Client: What is the target?

Consultant: An N-acetyltransferase domain-containing protein from Nocardiaceae, possibly just one domain of it. The binder is a nanobody.

Client: Here is the target sequence: MSTEVRLNTALERFEIHVDGAIAGYAEYQDTQSERAFVHTEIYPSYEGQGYGRDLLEAALNSTAADKLGALPMCPMVHHFIQTRPEYLVMVPHWARDSLNLPQ

And the starting nanobody: QVKLQESGGGLVQPGESLTLSCAVSVRDYLIITTGWYRQAPGKQREMVASINVNGETKYLDSVKGRFTVSRDNTKNTVKLQMNSLKPEDTAIYYCNALAFSRRDAGDYWGQGTQVTVSS

A model of the two together, with the target as the first chain:
């Protein structure tokens, strides 16, 4: 079994591929300073197998490597970040109260 | 571009209800939070109620249980249902949005609508 997360710049999304088939994606829109994650989906047949975690770890690590902050504007990324302090630090302070995140 | 236009204000007696509505027109921006602020004469503008992109709500303590904020994304409107109105609720009510684009982020405001609760 092979798992790969790809950045699709044309569609503005990260994609997770499992044995060559797309299993899910995280769509984003960038500002000058932040990557806003606006929709994230794991297809039903791939749910519950850790692919959501693999996708979001890769997406957020890539975002940090690009020196961008993160705006969790979809439920899956929002929940993921709430439980992981290493990624919560990527959320700019101006957005934390409005997104119901700790200062 | 973010444009906000309030409606539904007016004069009511104590204990009555009003529904405020805000038409939200957005181009090239993403909205994080929409909501309502109010300002009485001689006082600072204060947050009354907000609803964020994930549907989470916040309320000023003095309006909890009486006011309800809701959003209809298909109609691009935000509403404030105000029940059991008191004279202390008298103020200009402003629709607000926290939004960002590729170029900036900030708060956007409507023109305000007057709510007057007779004493």
């Amino acid at each position: 079994m092979s798992t790969e997360v790809r950045l699709n710049t044309a569609l503005e999304r990260f994609e997770i591929h499992v044995d060559g088939a797309i299993a899910g994606y995280a769509e984003y829109q960038d500002t000058q300073s932040e990557r806003a994650f606006v929709h994230t989906e794991i297809y039903p047949s791939y749910e519950g197998q850790g692919y959501g975690r693999d996708l979001l770890e890769a997406a957020l690590n890539s975002t940090a490597a690009d020196k961008l902050g993160a705006l969790p504007m979809c439920p899956m990324v929002h929940h993921f970040i709430q439980t992981r302090p290493e990624y919560l630090v990527m959320v700019p302070h101006w957005a934390r109260d409005s997104l119901n995140l700790p200062q | 571009q973010v444009k906000l236009q309030e409606s539904g204000g007016g004069l009511v007696q104590p204990g009555e209800s009003l529904t405020l509505s805000c038409a939200v027109s957005v181009r090239d921006y993403l909205i994080i939070t929409t909501g309502w602020y109010r300002q009485a004469p001689g006082k600072q503008r204060e947050m009354v109620a907000s609803i964020n992109v994930n549907g989470e709500t916040k309320y000023l303590d003095s309006v909890k249980g009486r006011f309800t904020v809701s959003r209809d994304n298909t109609k691009n409107t935000v509403k404030l249902q105000m029940n059991s109105l008191k004279p202390e609720d008298t103020a200009i009510y402003y629709c607000n949005a926290l939004a960002f684009s590729r170029r900036d982020a900030g708060d956007y405001w409507g023109q305000g609508t007057q709510v007057t609760v007779s004493s």

Where is the site?

Consultant: It spans the target's strand residues such as Q29, A36 and L71, loop residues such as M73 and N100, and helical residues such as H78, W94 and S98. Numbering is sequential along each chain, with no antibody scheme. Every structure and binding outcome here is computed, not measured. Each variant edits the parent, meaning the best nanobody so far.

Client: Is S101->V, in CDR3, an improvement or a regression?

Consultant: A predicted regression. Serine grazes the target's T31, while valine makes no steady contact. The binder's F100 loses the target's A36 and M73, and its L30 shifts from Q29 to M73, so the branched side chain may disturb the loop.

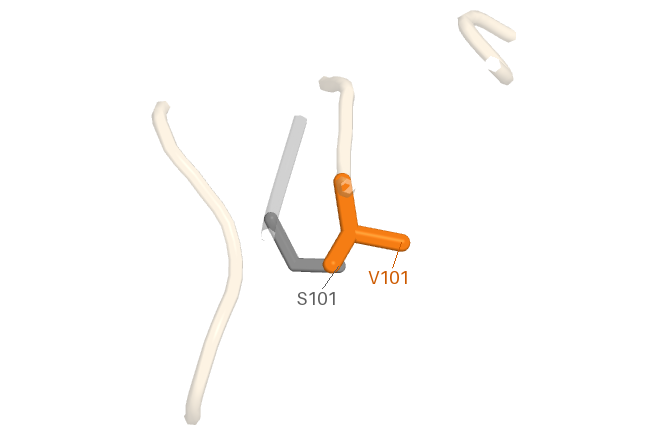
S101->V, with no target residue near enough to draw; close-ups show old side chains gray, new ones orange and target residues blue. In every panel, a dashed line is a polar contact in that particular model; the text goes by what most predictions agree on, which may be fewer bonds.

Client: Is F100->W, next door, a gain or a loss?

Consultant: Seemingly a wash in the model, so the parent stays. Phenylalanine lies against the target's T31, A36, L71, M73 and W94. Tryptophan gives up M73 but reaches Q29 and hydrogen-bonds to E34, apparently an even trade.

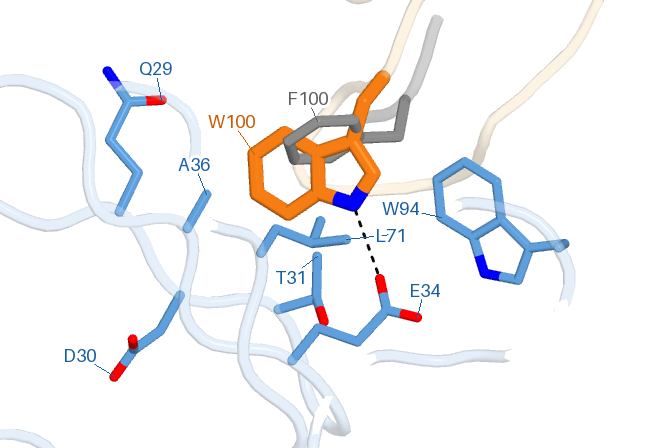
F100->W with the target's Q29, T31, E34, A36, L71 and W94.

Client: Would T33->P, in CDR1, raise or lower binding?

Consultant: Lower it sharply, by prediction. Threonine hydrogen-bonds to the backbone of the target's S98, and with proline no reliable complex emerges. Its rigid ring and missing amide hydrogen may distort the binder's backbone.

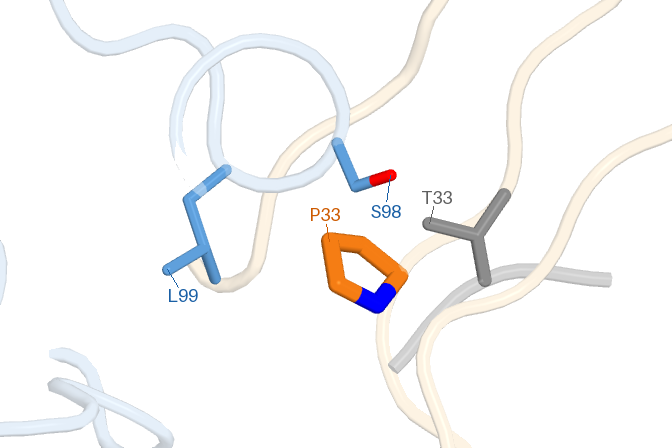
T33->P beside the target's S98 and L99.

Client: Is N54->D, in CDR2, an improvement or a regression?

Consultant: A large predicted regression. Asparagine sits loosely by the target's P72 through P75, H78 and L99, and the aspartate variant cannot be placed with confidence. Their shapes are similar, so a charge probably suits this largely nonpolar patch poorly.

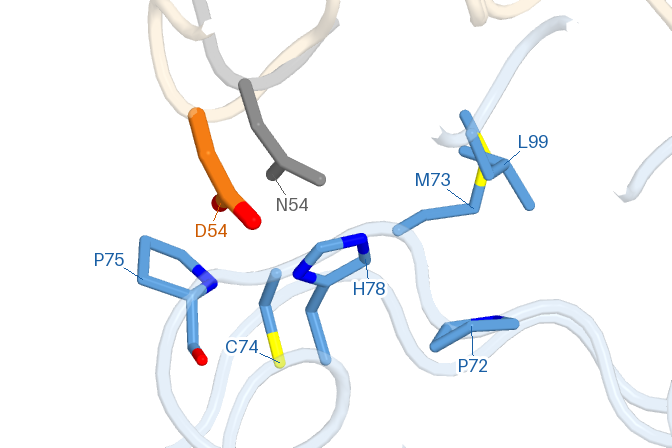
N54->D near the target's P72, M73, C74, P75, H78 and L99.

Client: Is L30->V, in CDR1, a gain or a loss?

Consultant: A loss, as modelled. Leucine rests against the target's Q29, whereas valine only skims Q29 and M73. It seems too short to fill the gap.

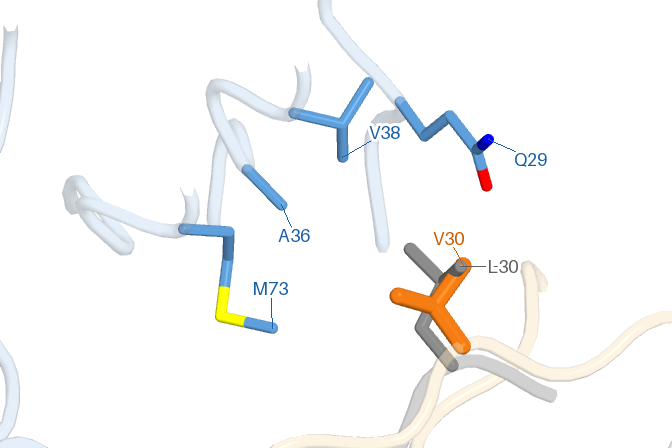
L30->V with the target's Q29, A36, V38 and M73.

Client: Would L98->W, in CDR3, raise or lower binding?

Consultant: It is expected to lower it greatly. Leucine only brushes the target's S98, yet tryptophan leaves no dependable binding arrangement. There may be no room for so large a ring.

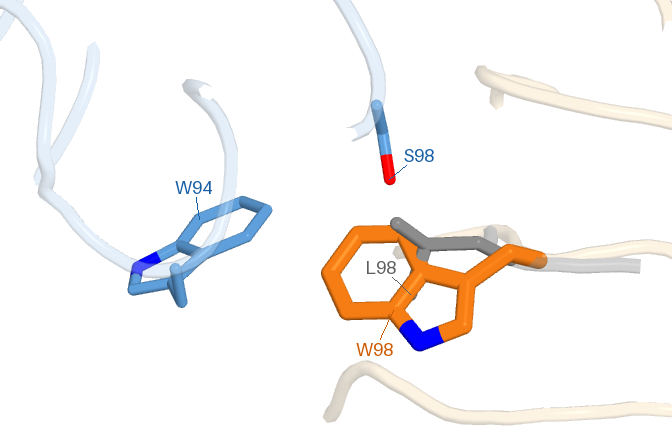
L98->W beside the target's W94 and S98.

Client: Are I31->N and F100->S together an improvement or a regression?

Consultant: A large predicted regression, with no trustworthy pose. The binder's I31 has little contact with the target's M73, while its F100 covers a broad, mostly hydrophobic patch. Losing that ring is a plausible cause, but the edits are not separated.

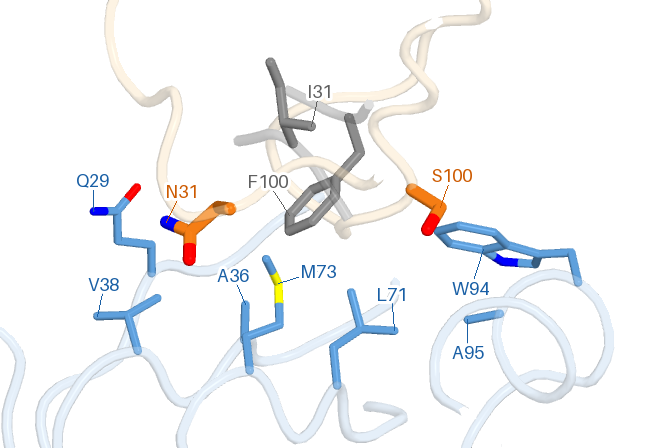
I31->N and F100->S, laid onto the parent's pose, near the target's A36, L71, M73 and W94.

Client: Is R102->H, in CDR3, a gain or a loss?

Consultant: A computed loss. Arginine forms a salt bridge with the target's E12. Histidine, shorter and mostly neutral, merely grazes T31 and Q32, suggesting that reach and positive charge help here.

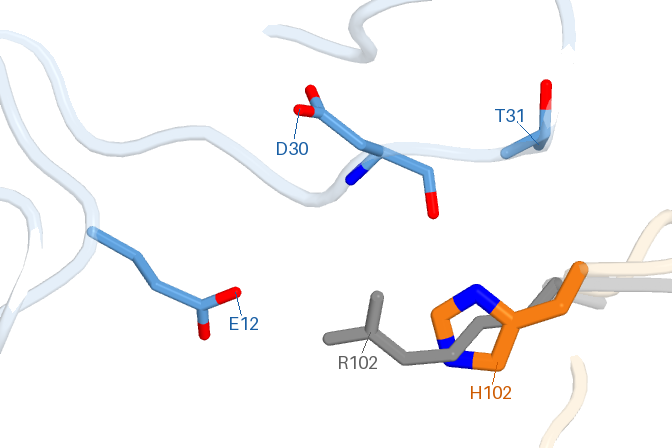
R102->H with the target's E12, D30 and T31.

Client: Would E56->N, in CDR2, combined with L98->W raise or lower binding?

Consultant: Lower it steeply, the model suggests, and no convincing complex forms. The parent's E56 touches and hydrogen-bonds to the target's N100. But L98->W does similar damage alone, so this says little about asparagine.

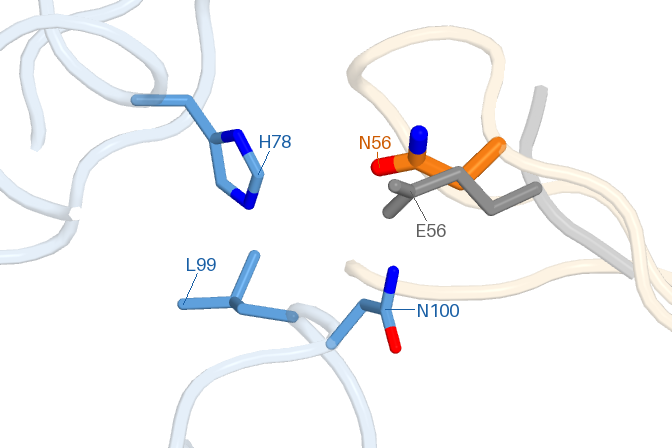
E56->N near the target's H78, L99 and N100.

Client: Is L30->Y with L98->G an improvement or a regression?

Consultant: A large predicted regression. The parent's leucines sit by the target's Q29 and S98 respectively, while the variant has no clear placement. Glycine could leave a cavity or loosen CDR3, though neither edit can be blamed separately.

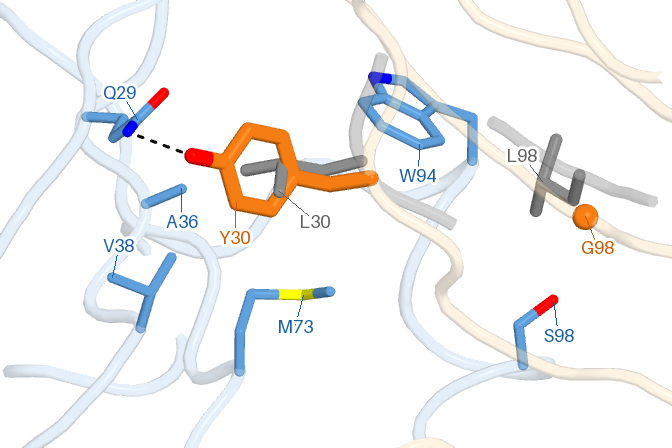
L30->Y and L98->G with the target's Q29, V38, M73, W94 and S98.

Client: Is E56->H a gain or a loss?

Consultant: Seemingly a loss in predicted binding. Histidine still leans against the target's N100 but lacks glutamate's hydrogen bond to it, so that bond probably contributes.

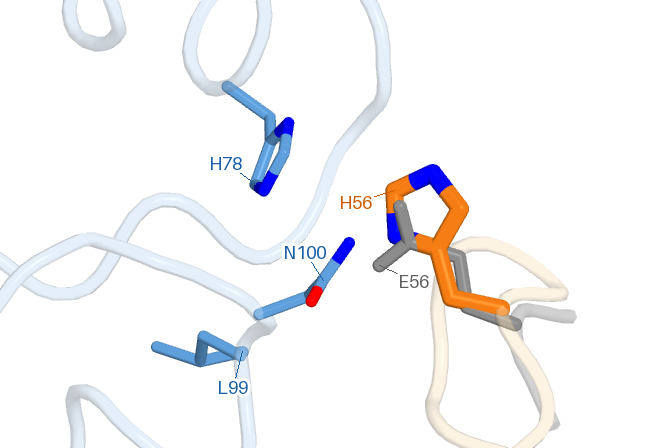
E56->H near the target's H78, L99 and N100.

Client: Would I32->S, in CDR1, plus N54->K raise or lower binding?

Consultant: Lower it a great deal, by prediction, leaving the pose uncertain. The binder's I32 nestles among the target's M73, W94, S98 and L99. Serine removes that hydrophobic bulk, while lysine brings a charge toward the target's P75 patch. Either could be responsible.

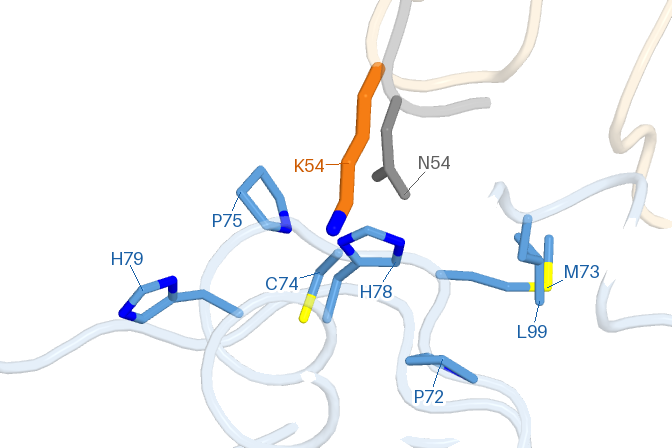
N54->K, laid onto the parent's pose, near the target's P72, M73, P75 and H78.

Client: Is I32->M with N52->I, in CDR2, an improvement or a regression?

Consultant: A large modelled regression, without a credible complex. Methionine keeps position 32 hydrophobic but changes its shape, and isoleucine cannot replace the side-chain hydrogen bonding of N52, which binds the target's S98 backbone. Their separate effects are unknown.

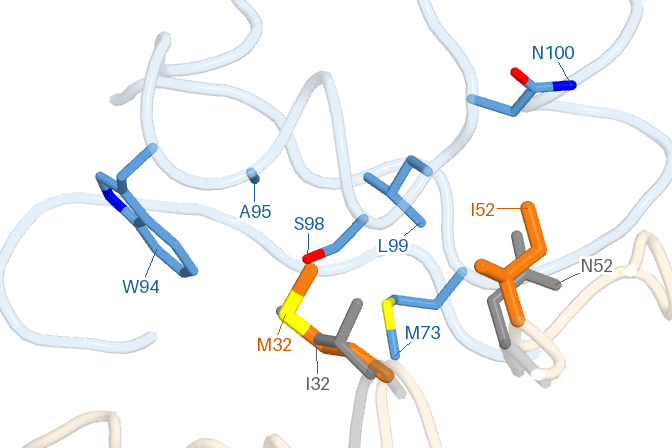
I32->M and N52->I with the target's M73, W94, S98, L99 and N100.

Client: Is T33->Q a gain or a loss?

Consultant: A predicted gain, and it becomes the parent. Threonine's hydrogen bond to the target's S98 backbone goes, and glutamine lies against S98 instead, as the binder's I32 loses that contact. The longer side chain may fit better. That bond is evidently dispensable, so proline's trouble more likely lies in its shape.

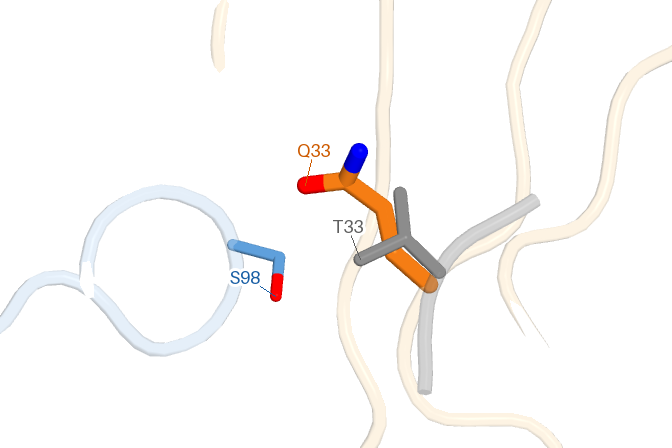
T33->Q beside the target's S98.

Client: Would N54->R with R102->E raise or lower binding?

Consultant: It is expected to lower it severely, with no reliable pose. In this parent, N54 hydrogen-bonds to the target's P72 backbone and touches H78, while R102 bonds to the target's D30 backbone. The edits put a charge at 54 and an acid near the target's acidic E12 and D30. Either or both could hurt.

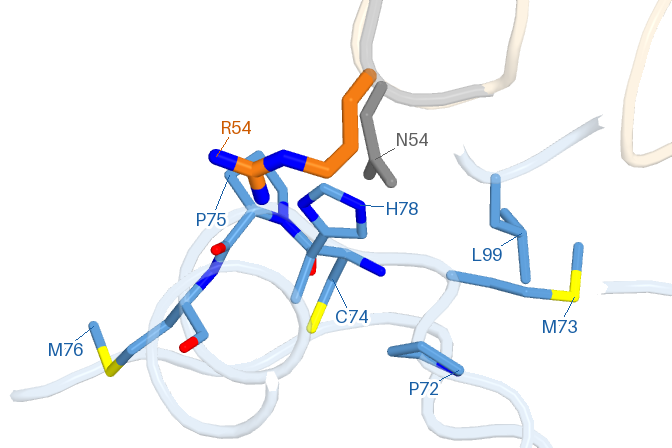
N54->R, laid onto the parent's pose, near the target's P72, M73, P75 and H78.

Client: Is N54->Q an improvement or a regression?

Consultant: A predicted improvement, and it is carried forward. Glutamine keeps the contact with the target's H78 and moves the backbone hydrogen bond from P72 to M73, although the binder's L30 slips off Q29. Extra reach without charge seems to suit this patch.

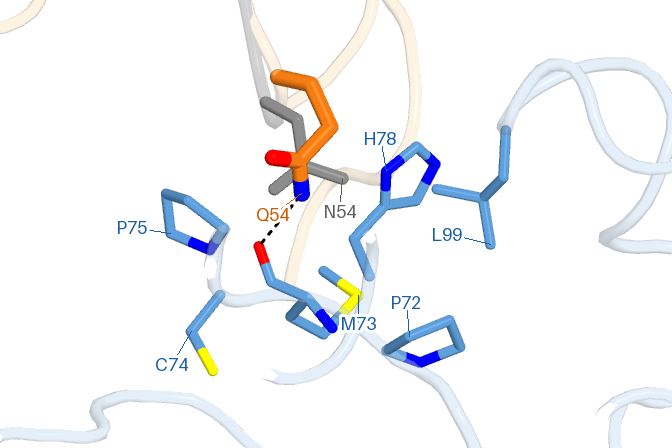
N54->Q with the target's P72, M73, P75 and H78.

Client: Is L30->W with Q54->F a gain or a loss?

Consultant: A gain in the model, and both edits are kept. Leucine only skims the target's Q29, V38 and M73, whereas tryptophan settles against Q29 and V38. Phenylalanine trades glutamine's hydrogen bond for contact across the target's M73, C74, P75 and H78. The binder's Q33 and R102 gain hydrogen bonds to S98 and Q29 respectively, while its F100 loses W94. Both rings plausibly improve the fit, but neither can take sole credit.

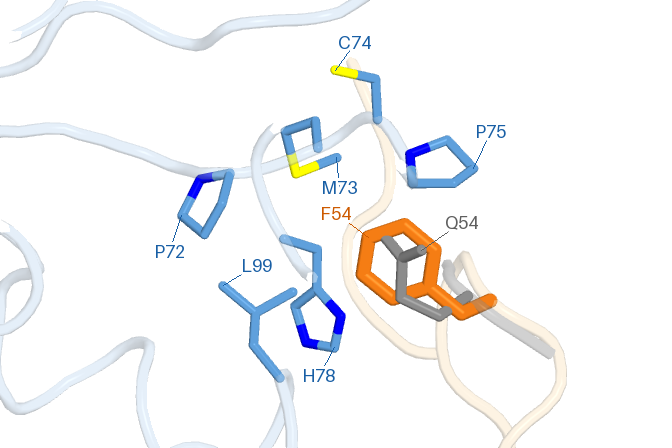
Q54->F with the target's M73, C74, P75 and H78.

Client: Would L98->Y raise or lower binding?

Consultant: Lower it substantially, by prediction, so the parent stays. Leucine now meets the target's W94, as does tyrosine, but the binder's Q33 loses its hydrogen bond to the target's S98. That hardly explains so large a drop; crowding is possible, as with tryptophan.

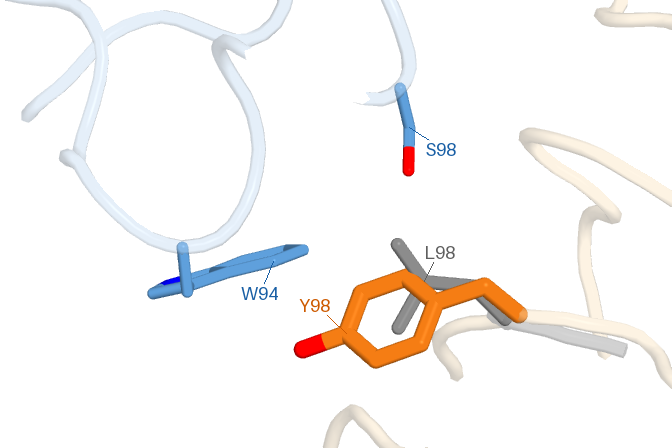
L98->Y beside the target's W94 and S98.

Client: Which design is best overall?

Consultant: The one carrying L30->W, T33->Q and N54->F. It is predicted to bind far better than the start, with a confidently modelled interface.

Its sequence is: QVKLQESGGGLVQPGESLTLSCAVSVRDYWIIQTGWYRQAPGKQREMVASINVFGETKYLDSVKGRFTVSRDNTKNTVKLQMNSLKPEDTAIYYCNALAFSRRDAGDYWGQGTQVTVSS

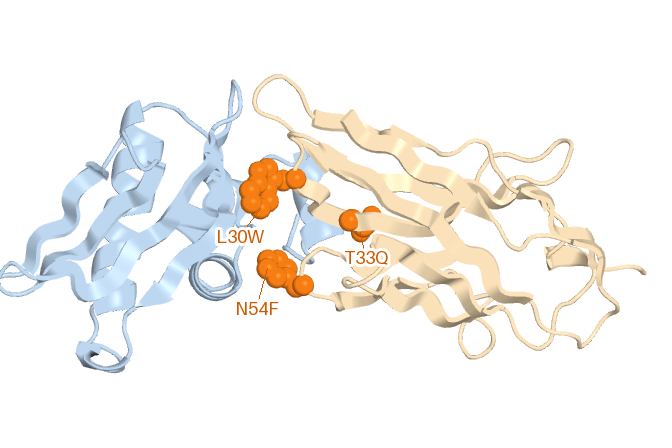
The final complex, with the target pale blue, the binder pale orange and side chains that differ from the start as orange spheres.

Client: What does this target want from a binder?

Consultant: The predictions favor hydrophobic coverage around the target's M73, supplied by the binder's I32, V53 and an aromatic at 100, where phenylalanine and tryptophan perform alike. They favor an uncharged residue at 54, with glutamine ahead of asparagine, and best of all F54 against the target's P75 and H78 paired with W30 against Q29 and V38. The binder's L98 and A105 cover the target's W94.

Polar contacts complete the modelled interface: the binder's Q33 and N52 engage the target's S98, E56 bonds to N100, K58 pairs with D97, and R102 pairs with E12.

The predictions argue against proline at binder position 33, large aromatics at 98, valine at 30 or 101, and histidine at 56 or 102. Charge at 54 also looks unfavorable, though only aspartate is tested alone.